Interviewer: The target is an anti-sigma factor antagonist from the Terrabacteria group: MAQQMTETSVRPVDNAASVIDILGEITARSEEQLMEAYARASGAETRVVILNFVRLDYMNSGGIGLLVTMLVRANRQKQKLCVYGLNEHYRQIFELTRLDEAIAIYDDEPAAVAGAKAS

The starting nanobody is: EVQLVESGGGLVQAGGSLRLFCAASGFTVRDVVTAWLRQAPGKRREWVALILPDGDTSYAKSVKDRFTISRDNAKNTVSLQMNSLKPEDTAIYFCAKFDFGDDSVPFSWGQGTQVTVSS

Backbone model:
Amino acid sequence: MAQQMTETSVRPVDNAASVIDILGEITARSEEQLMEAYARASGAETRVVILNFVRLDYMNSGGIGLLVTMLVRANRQKQKLCVYGLNEHYRQIFELTRLDEAIAIYDDEPAAVAGAKAS
Amino acid sequence: EVQLVESGGGLVQAGGSLRLFCAASGFTVRDVVTAWLRQAPGKRREWVALILPDGDTSYAKSVKDRFTISRDNAKNTVSLQMNSLKPEDTAIYFCAKFDFGDDSVPFSWGQGTQVTVSS
């Protein structure tokens, strides 16, 4: 197993919204990469940060903790945090924890961009 | 065995205050995300407040500036100070932690404590 299995990239999609593409795993070991990606995505004009989970292979409790950390940070910056590309297993986790109340779940990137602006 | 036991609920007049306590065993509150949720009659359970391992907190808009989540690491407890209570705060309040893994329920909570705010 490679030492670090988390890859991220940051893509602005308009002047107020950025997407973080996530590949591989989100665990406690992902903290540095995930939070650095959030910092790059979170400019002064950013109102929406979108997590793209289409290529997410695995996420555990440590990883969920990092997402909650990011949510708290985004709320303090008056940003919305939302996601797309969750498989059914992780959708159920979001529902059981009620994270779906705080982190909106969309089917794809166009829906996430449109939904975040309507909110 | 993981256990969370809520206490401190009761009947209070609008404008009053209550402090809820959550005694935790089987885990260390400092090491996990812990939260308070509530469920009013006929409604879905909703987030009220959460506290991260590093001490950062987040609150639902409906309770912000009125409620304060805190923890006592020495007693392994989490508490919720509720000020300026309103009738819409009437609910069963649950203490919870994130408990993720492939084979476990991702969310653990206690039996709850009833809070009733009379007008």

Every structure and binding outcome here is a computed prediction, not a measurement.

Numbering each chain sequentially, binder S58 touches target V72 and hydrogen-bonds to N75, while binder V105 has no steady contact. Should I worry about S58A with V105L?

Designer: Yes, binding is predicted to worsen. No reliable pose emerges to show why, and the starting design stays the reference.

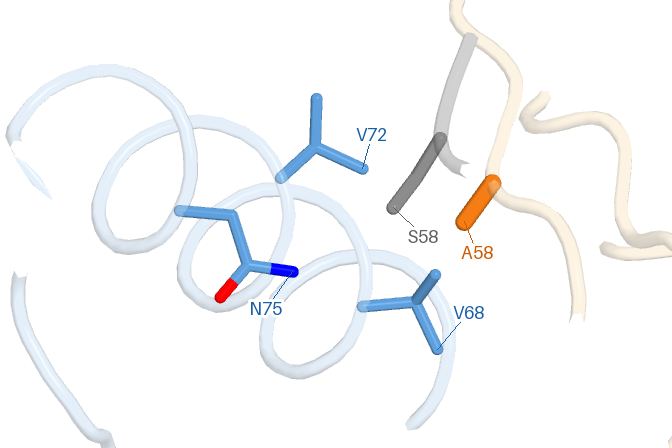
S58A is shown with the old side chain gray, the new one orange, and target V68, V72 and N75 blue. Only one of the repeated predictions is pictured each time, with dashes for its possible hydrogen bonds; the text goes by what most predictions agree on, which may be fewer bonds.

Interviewer: Binder P106 rests on target I93 and T97. Is S58A with P106D stronger or weaker?

Designer: Much stronger in the prediction, making this the reference. Binder A58 packs against target V72 and N75, while binder D106 has no steady partner. Target V68 trades binder F98 for F100, and the salt bridge from binder D54 to target R73 disappears. Replacing proline may let the CDR3 loop resettle, though this comparison cannot separate the mutations.

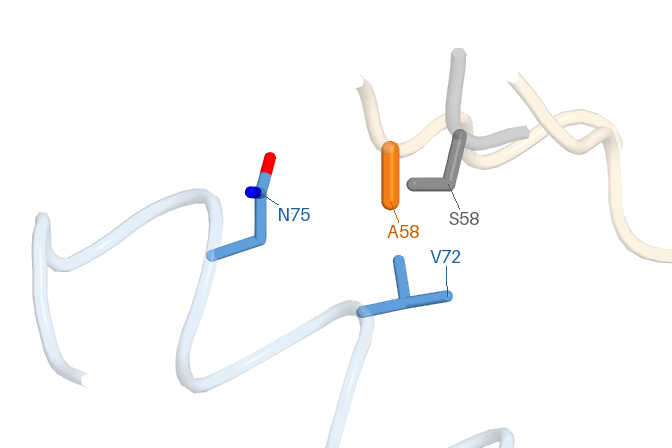
S58A is shown with target V72 and N75.

Interviewer: Binder V105 now lies against target I64 and T97. Is V105L bad news here?

Designer: No, predicted binding improves, and this becomes the reference. Leucine only grazes target S61, I93 and T97, but binder D103 gains a hydrogen bond to target N60, suggesting a loop adjustment. Only P106D distinguishes this from the first variant, so it matters in this combination.

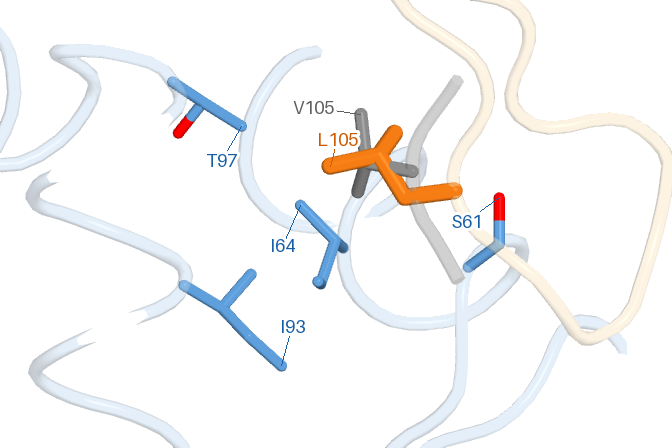
V105L is shown with target S61, I64, I93 and T97.

Interviewer: Binder A58 sits against target V72 and N75. Should I fear A58D?

Designer: Yes, modelled binding weakens. Aspartate hydrogen-bonds to target N75, but binder Y59 loses its backbone bond to that residue. The new bond may not repay that loss and the cost of partly burying a charge.

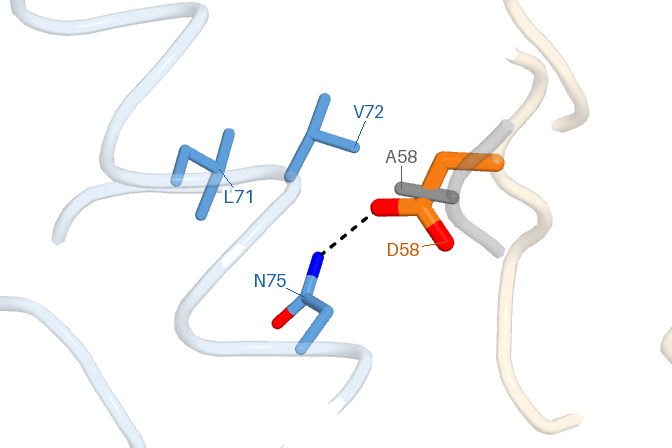
A58D is shown with target L71, V72 and N75.

Interviewer: Binder L52 touches target V72, binder D103 bonds to target N60 and S61, and binder L105 brushes the surface. Stronger or weaker with L52V, D103Y and L105T?

Designer: Far weaker, by prediction. There is no dependable pose, so I cannot single out a mutation.

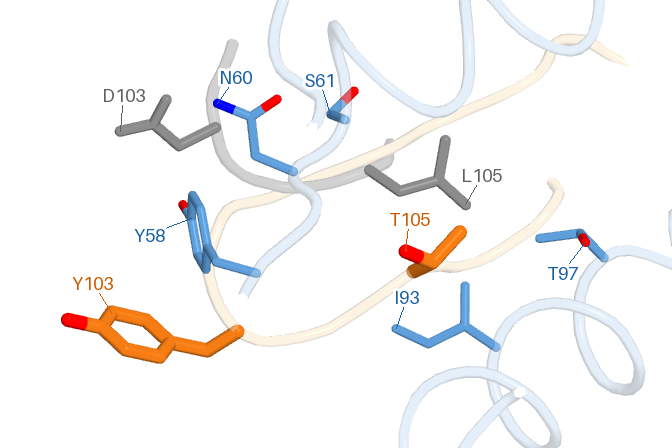
D103Y and L105T, overlaid on the earlier pose, are shown with target N60, S61, I93 and T97.

Interviewer: Binder D56 forms a salt bridge with target R76, and binder Y59 bonds to target N75. Is D56G with Y59K bad news?

Designer: Neither good nor bad in the prediction, so the reference stands. Glycine only skims target V72 and R76, while lysine keeps the backbone bond, which needs no particular side chain. Binder L50 gains contact with target V68, and binder K64 nears the similarly charged target K78. The salt bridge seems dispensable or compensated.

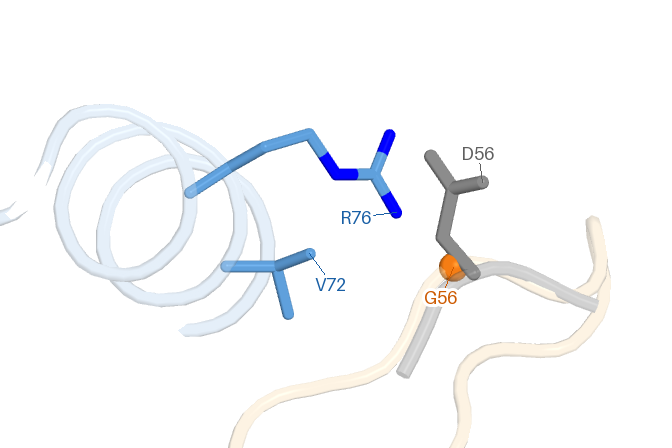
D56G is shown with target V72 and R76.

Interviewer: Binder T28 and R30, in CDR1, make no steady contact. Should T28A with R30S concern me?

Designer: No, predicted binding is about the same, and neither is kept. Both positions remain off the interface, which probably explains it, although some contacts shift elsewhere.

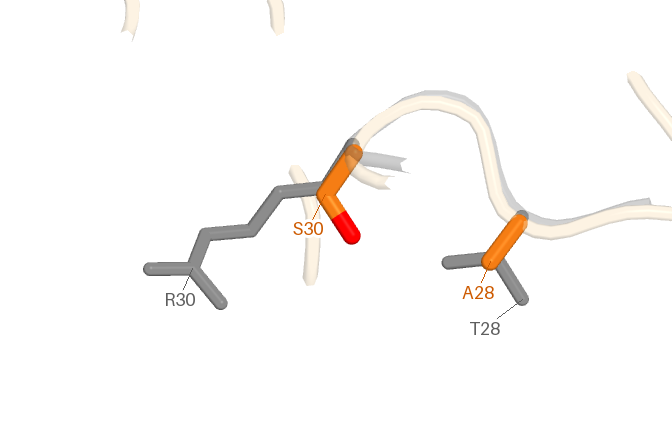
T28A and R30S are shown with no target residue close enough to draw.

Interviewer: Binder F100 nestles against target S61, I64, G65 and V68, and binder D103 bonds to target N60 and S61. Stronger or weaker with F100Y and D103T?

Designer: Much weaker, as modelled, with no trustworthy pose. The added hydroxyl may crowd the target helix, or threonine may disrupt the loop's hydrogen bonding.

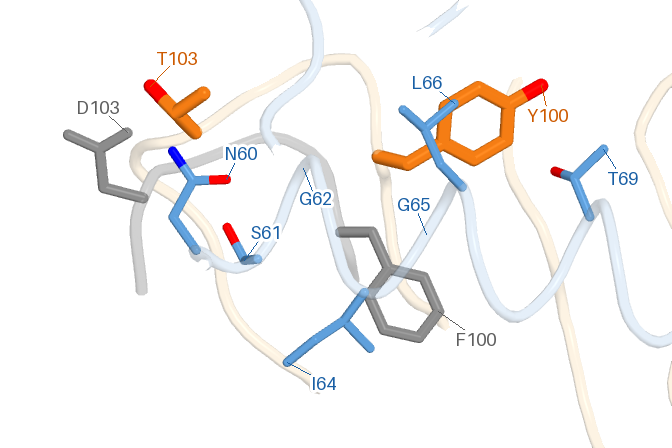
F100Y and D103T are shown with target N60, S61, I64 and G65.

Interviewer: Binder A58 touches target V72 and N75, while binder F98 and, lightly, L105 meet target T97. Are A58S, F98H and L105F bad news together?

Designer: Yes, predicted binding falls sharply. No convincing pose forms. Added polarity at two packing positions or added bulk at the third could be responsible.

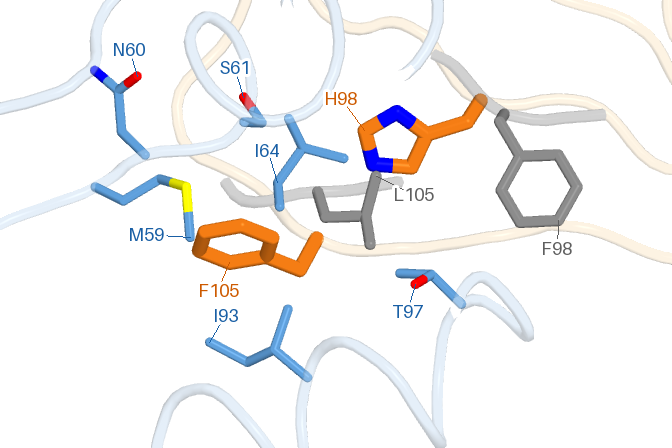
L105F and F98H are shown with target S61, I64, I93 and T97.

Interviewer: Binder T28 and D54 lack steady contacts, and F98 leans on target T97. Should I worry about T28A, D54S and F98Y?

Designer: No, binding is expected to improve, and all three enter the reference. Binder Y98 hydrogen-bonds to the backbone of target T97 and packs against T97 and L99. Binder W47 gains a bond to target E101's backbone, while binder D103 loses its bond to target N60. Tyrosine plausibly helps by adding a hydroxyl while keeping the ring, but its effect is not isolated.

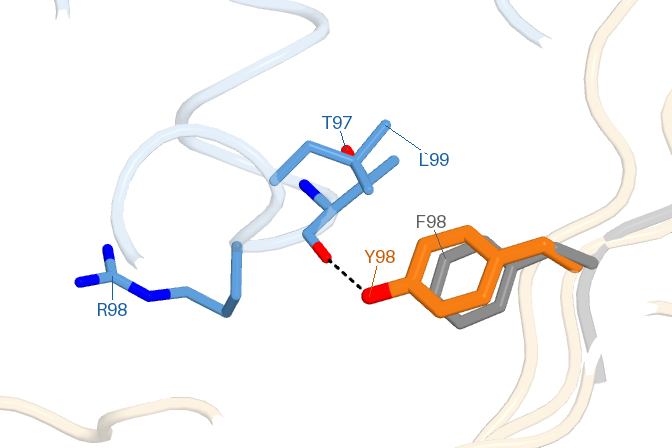
F98Y is shown with target T97, R98 and L99.

Interviewer: Binder F100 still covers target S61, I64, G65 and V68. Is F100N stronger or weaker?

Designer: Far weaker in the prediction, without a reliable pose. Target G65 has no side chain, probably leaving a hollow that a phenyl ring fills and a small polar amide cannot.

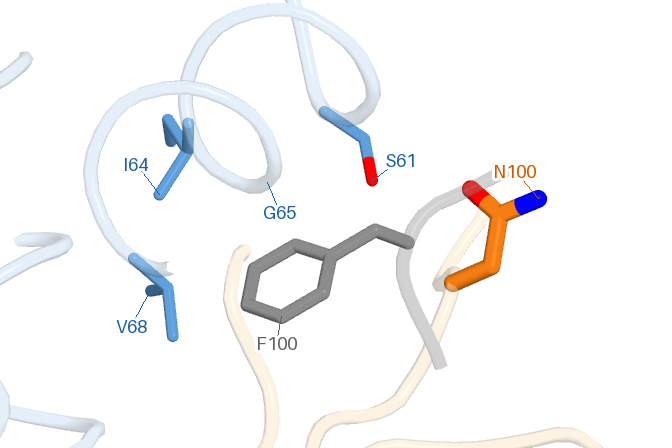
F100N, overlaid on the earlier pose, is shown with target S61, I64, G65 and V68.

Interviewer: Binder G101, S104 and L105 bond through their backbones to target S61, and the leucine also touches target T97. Are G101E, S104K and L105F bad news?

Designer: Yes, computed binding worsens. Lysine keeps its backbone bond, but glutamate loses steady contact, and phenylalanine trades its bond for packing against target N60, S61, I64 and I93. The substitutions may distort the loop's fit.

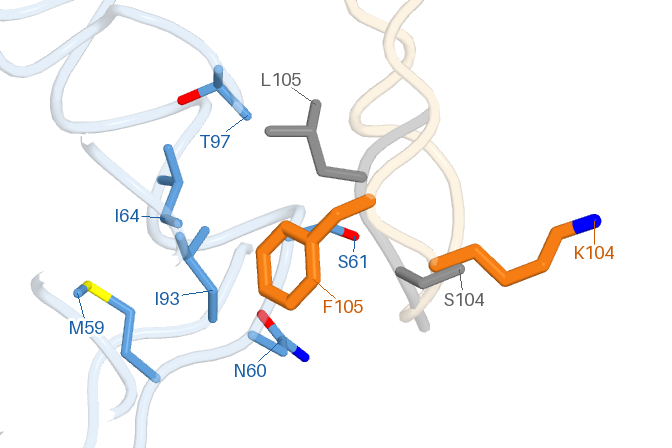
L105F and S104K are shown with target N60, S61, I64 and I93.

Interviewer: Binder L52 rests on target V72. Should L52T worry me?

Designer: Yes, binding is predicted to weaken. Threonine scarcely reaches that valine, probably being too short and polar to replace leucine.

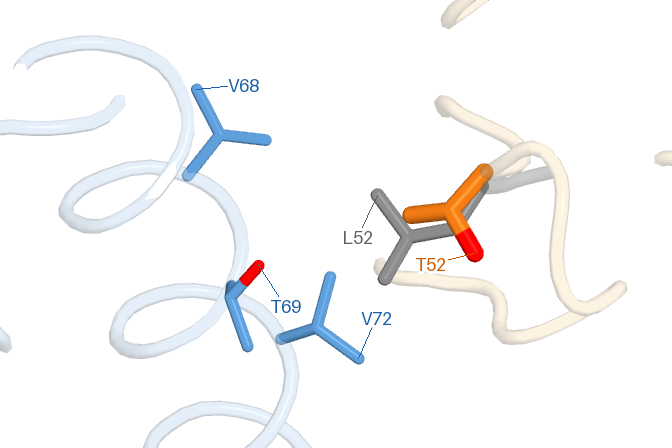
L52T is shown with target V68, T69 and V72.

Interviewer: At that same contact, is L52F stronger or weaker?

Designer: Much weaker, as computed, and the pose becomes uncertain. Hydrophobicity alone seems insufficient, since a rigid ring may not fit where leucine does.

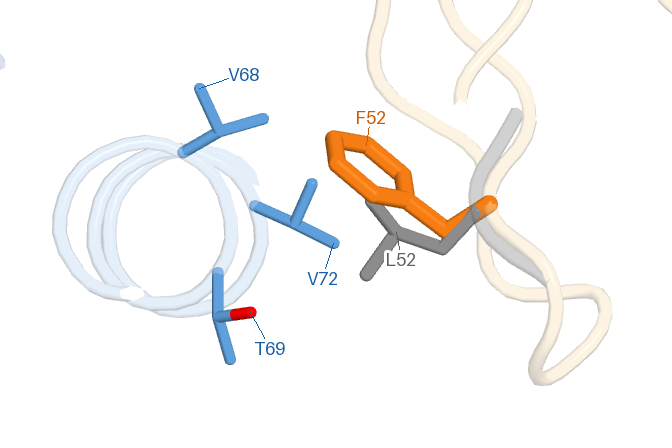
L52F, overlaid on the earlier pose, is shown with target V68, T69 and V72.

Interviewer: Binder Y98 bonds to target T97, and binder L105 to target S61. Is Y98F with L105F bad news?

Designer: Yes, the predicted loss is large. Both rings touch target T97, but both hydrogen bonds vanish. Target E101 also loses its bonds with binder R44 and W47 and lies near the negative binder E46. Packing apparently cannot replace those polar links, though neither mutation is isolated.

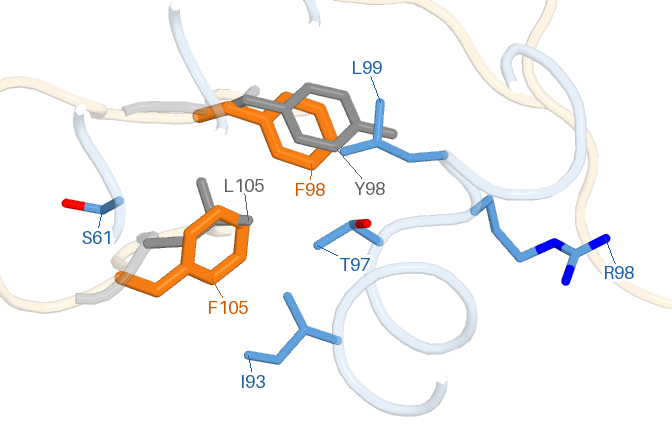
L105F and Y98F are shown with target S61, I93, T97 and L99.

Interviewer: Binder Y59 and L105 make backbone bonds to target N75 and S61, respectively. Should I fear Y59N with L105Y?

Designer: Yes, modelled binding declines, and both bonds go. Asparagine only brushes target N75. Tyrosine bonds to target M59's backbone and contacts N60, S61, I64 and I93, but that broader reach seems not to cover the losses.

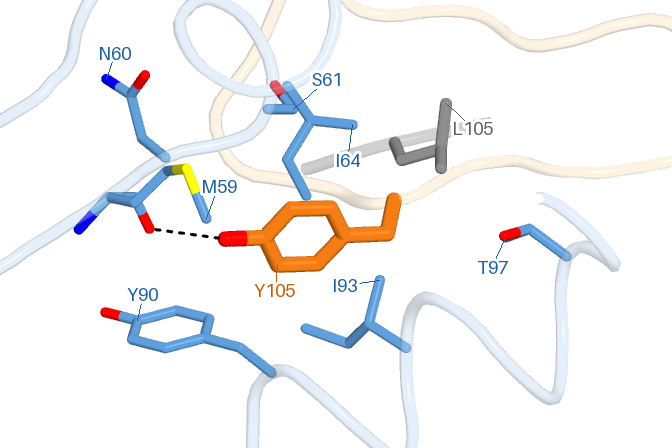
L105Y is shown with target M59, N60, S61, I64 and I93.

Interviewer: Binder D56 pairs with target R76. Stronger or weaker with D56E?

Designer: Neither; predicted binding is about equal, so the reference stays. Glutamate bridges to both target R73 and R76, and binder L52 picks up target T69. Competition from water may leave these salt bridges worth little, consistent with the glycine variant.

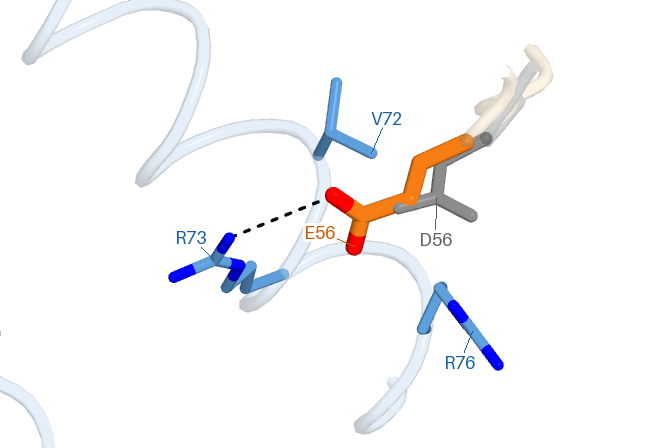
D56E is shown with target V72, R73 and R76.

Interviewer: Binder A58 lies against target V72 and N75. Is A58N bad news?

Designer: Yes, predicted binding is far worse. Like aspartate, asparagine bonds to target N75 while binder Y59 loses its backbone bond. Asparagine is neutral, so size or competition for that partner is a likelier shared cause than charge.

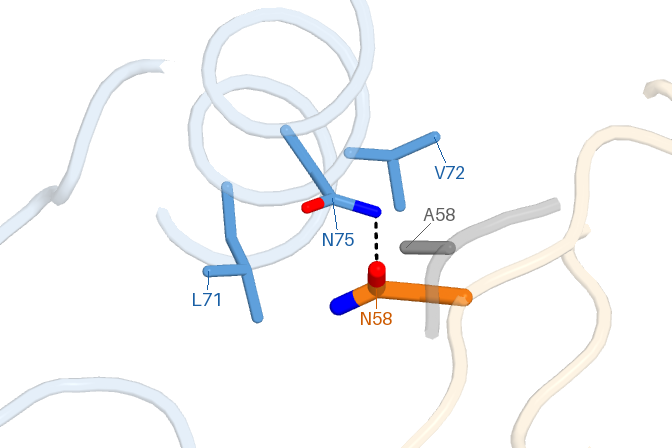
A58N is shown with target L71, V72 and N75.

Interviewer: Binder L105 bonds to target S61 and packs against T97. Should I worry about L105T alone?

Designer: Yes, binding is expected to drop steeply. Threonine only grazes target I93 and T97, and the backbone bond disappears. Leucine's shape probably helps position the loop.

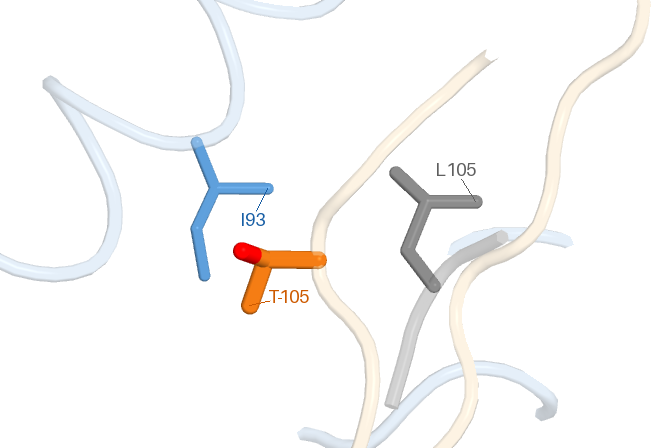
L105T is shown near target I93, with the old binder overlaid on the new pose.

Interviewer: Which design is best overall?

Designer: The reference carrying T28A, D54S, S58A, F98Y, V105L and P106D has a confidently modelled interface and far better predicted binding than the start. Its sequence is: EVQLVESGGGLVQAGGSLRLFCAASGFAVRDVVTAWLRQAPGKRREWVALILPSGDTAYAKSVKDRFTISRDNAKNTVSLQMNSLKPEDTAIYFCAKYDFGDDSLDFSWGQGTQVTVSS

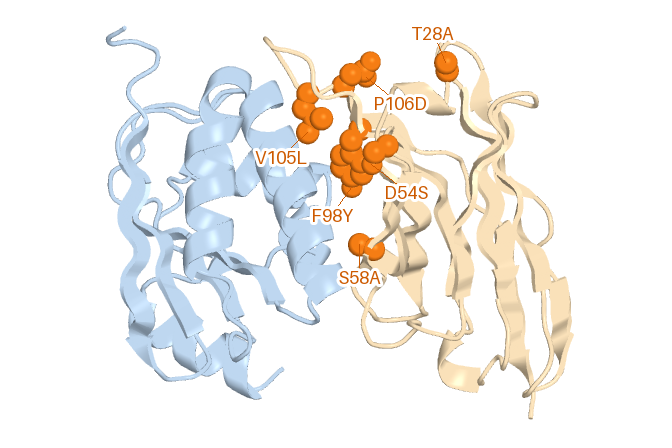
The final complex shows the target in pale blue, the binder in pale orange and the changed side chains as orange spheres.

Interviewer: What does this target want from a binder?

Designer: In CDR3, the predictions favor phenylalanine at 100 against target I64, G65 and V68, and probably tyrosine at 98 to reach target T97's backbone. They favor leucine at binder 105, given aspartate rather than proline at 106, with the backbones of binder G101, S104 and L105 holding target S61.

In CDR2, they favor a medium aliphatic leucine at 52 against target V72, and a small alanine at 58 that lets binder Y59's backbone reach target N75. Framework R44, R45 and W47 engage the target stretch from R98 to A102, though no variant tests them.

The predictions discourage a small polar residue at binder 100, threonine or phenylalanine at 52, larger polar residues at 58, and threonine at 105. Aromatics at 105 also look unpromising, though they appear only alongside other mutations. An extra salt bridge from binder 56 offers little predicted gain, while snug packing that preserves backbone hydrogen bonds appears to matter most.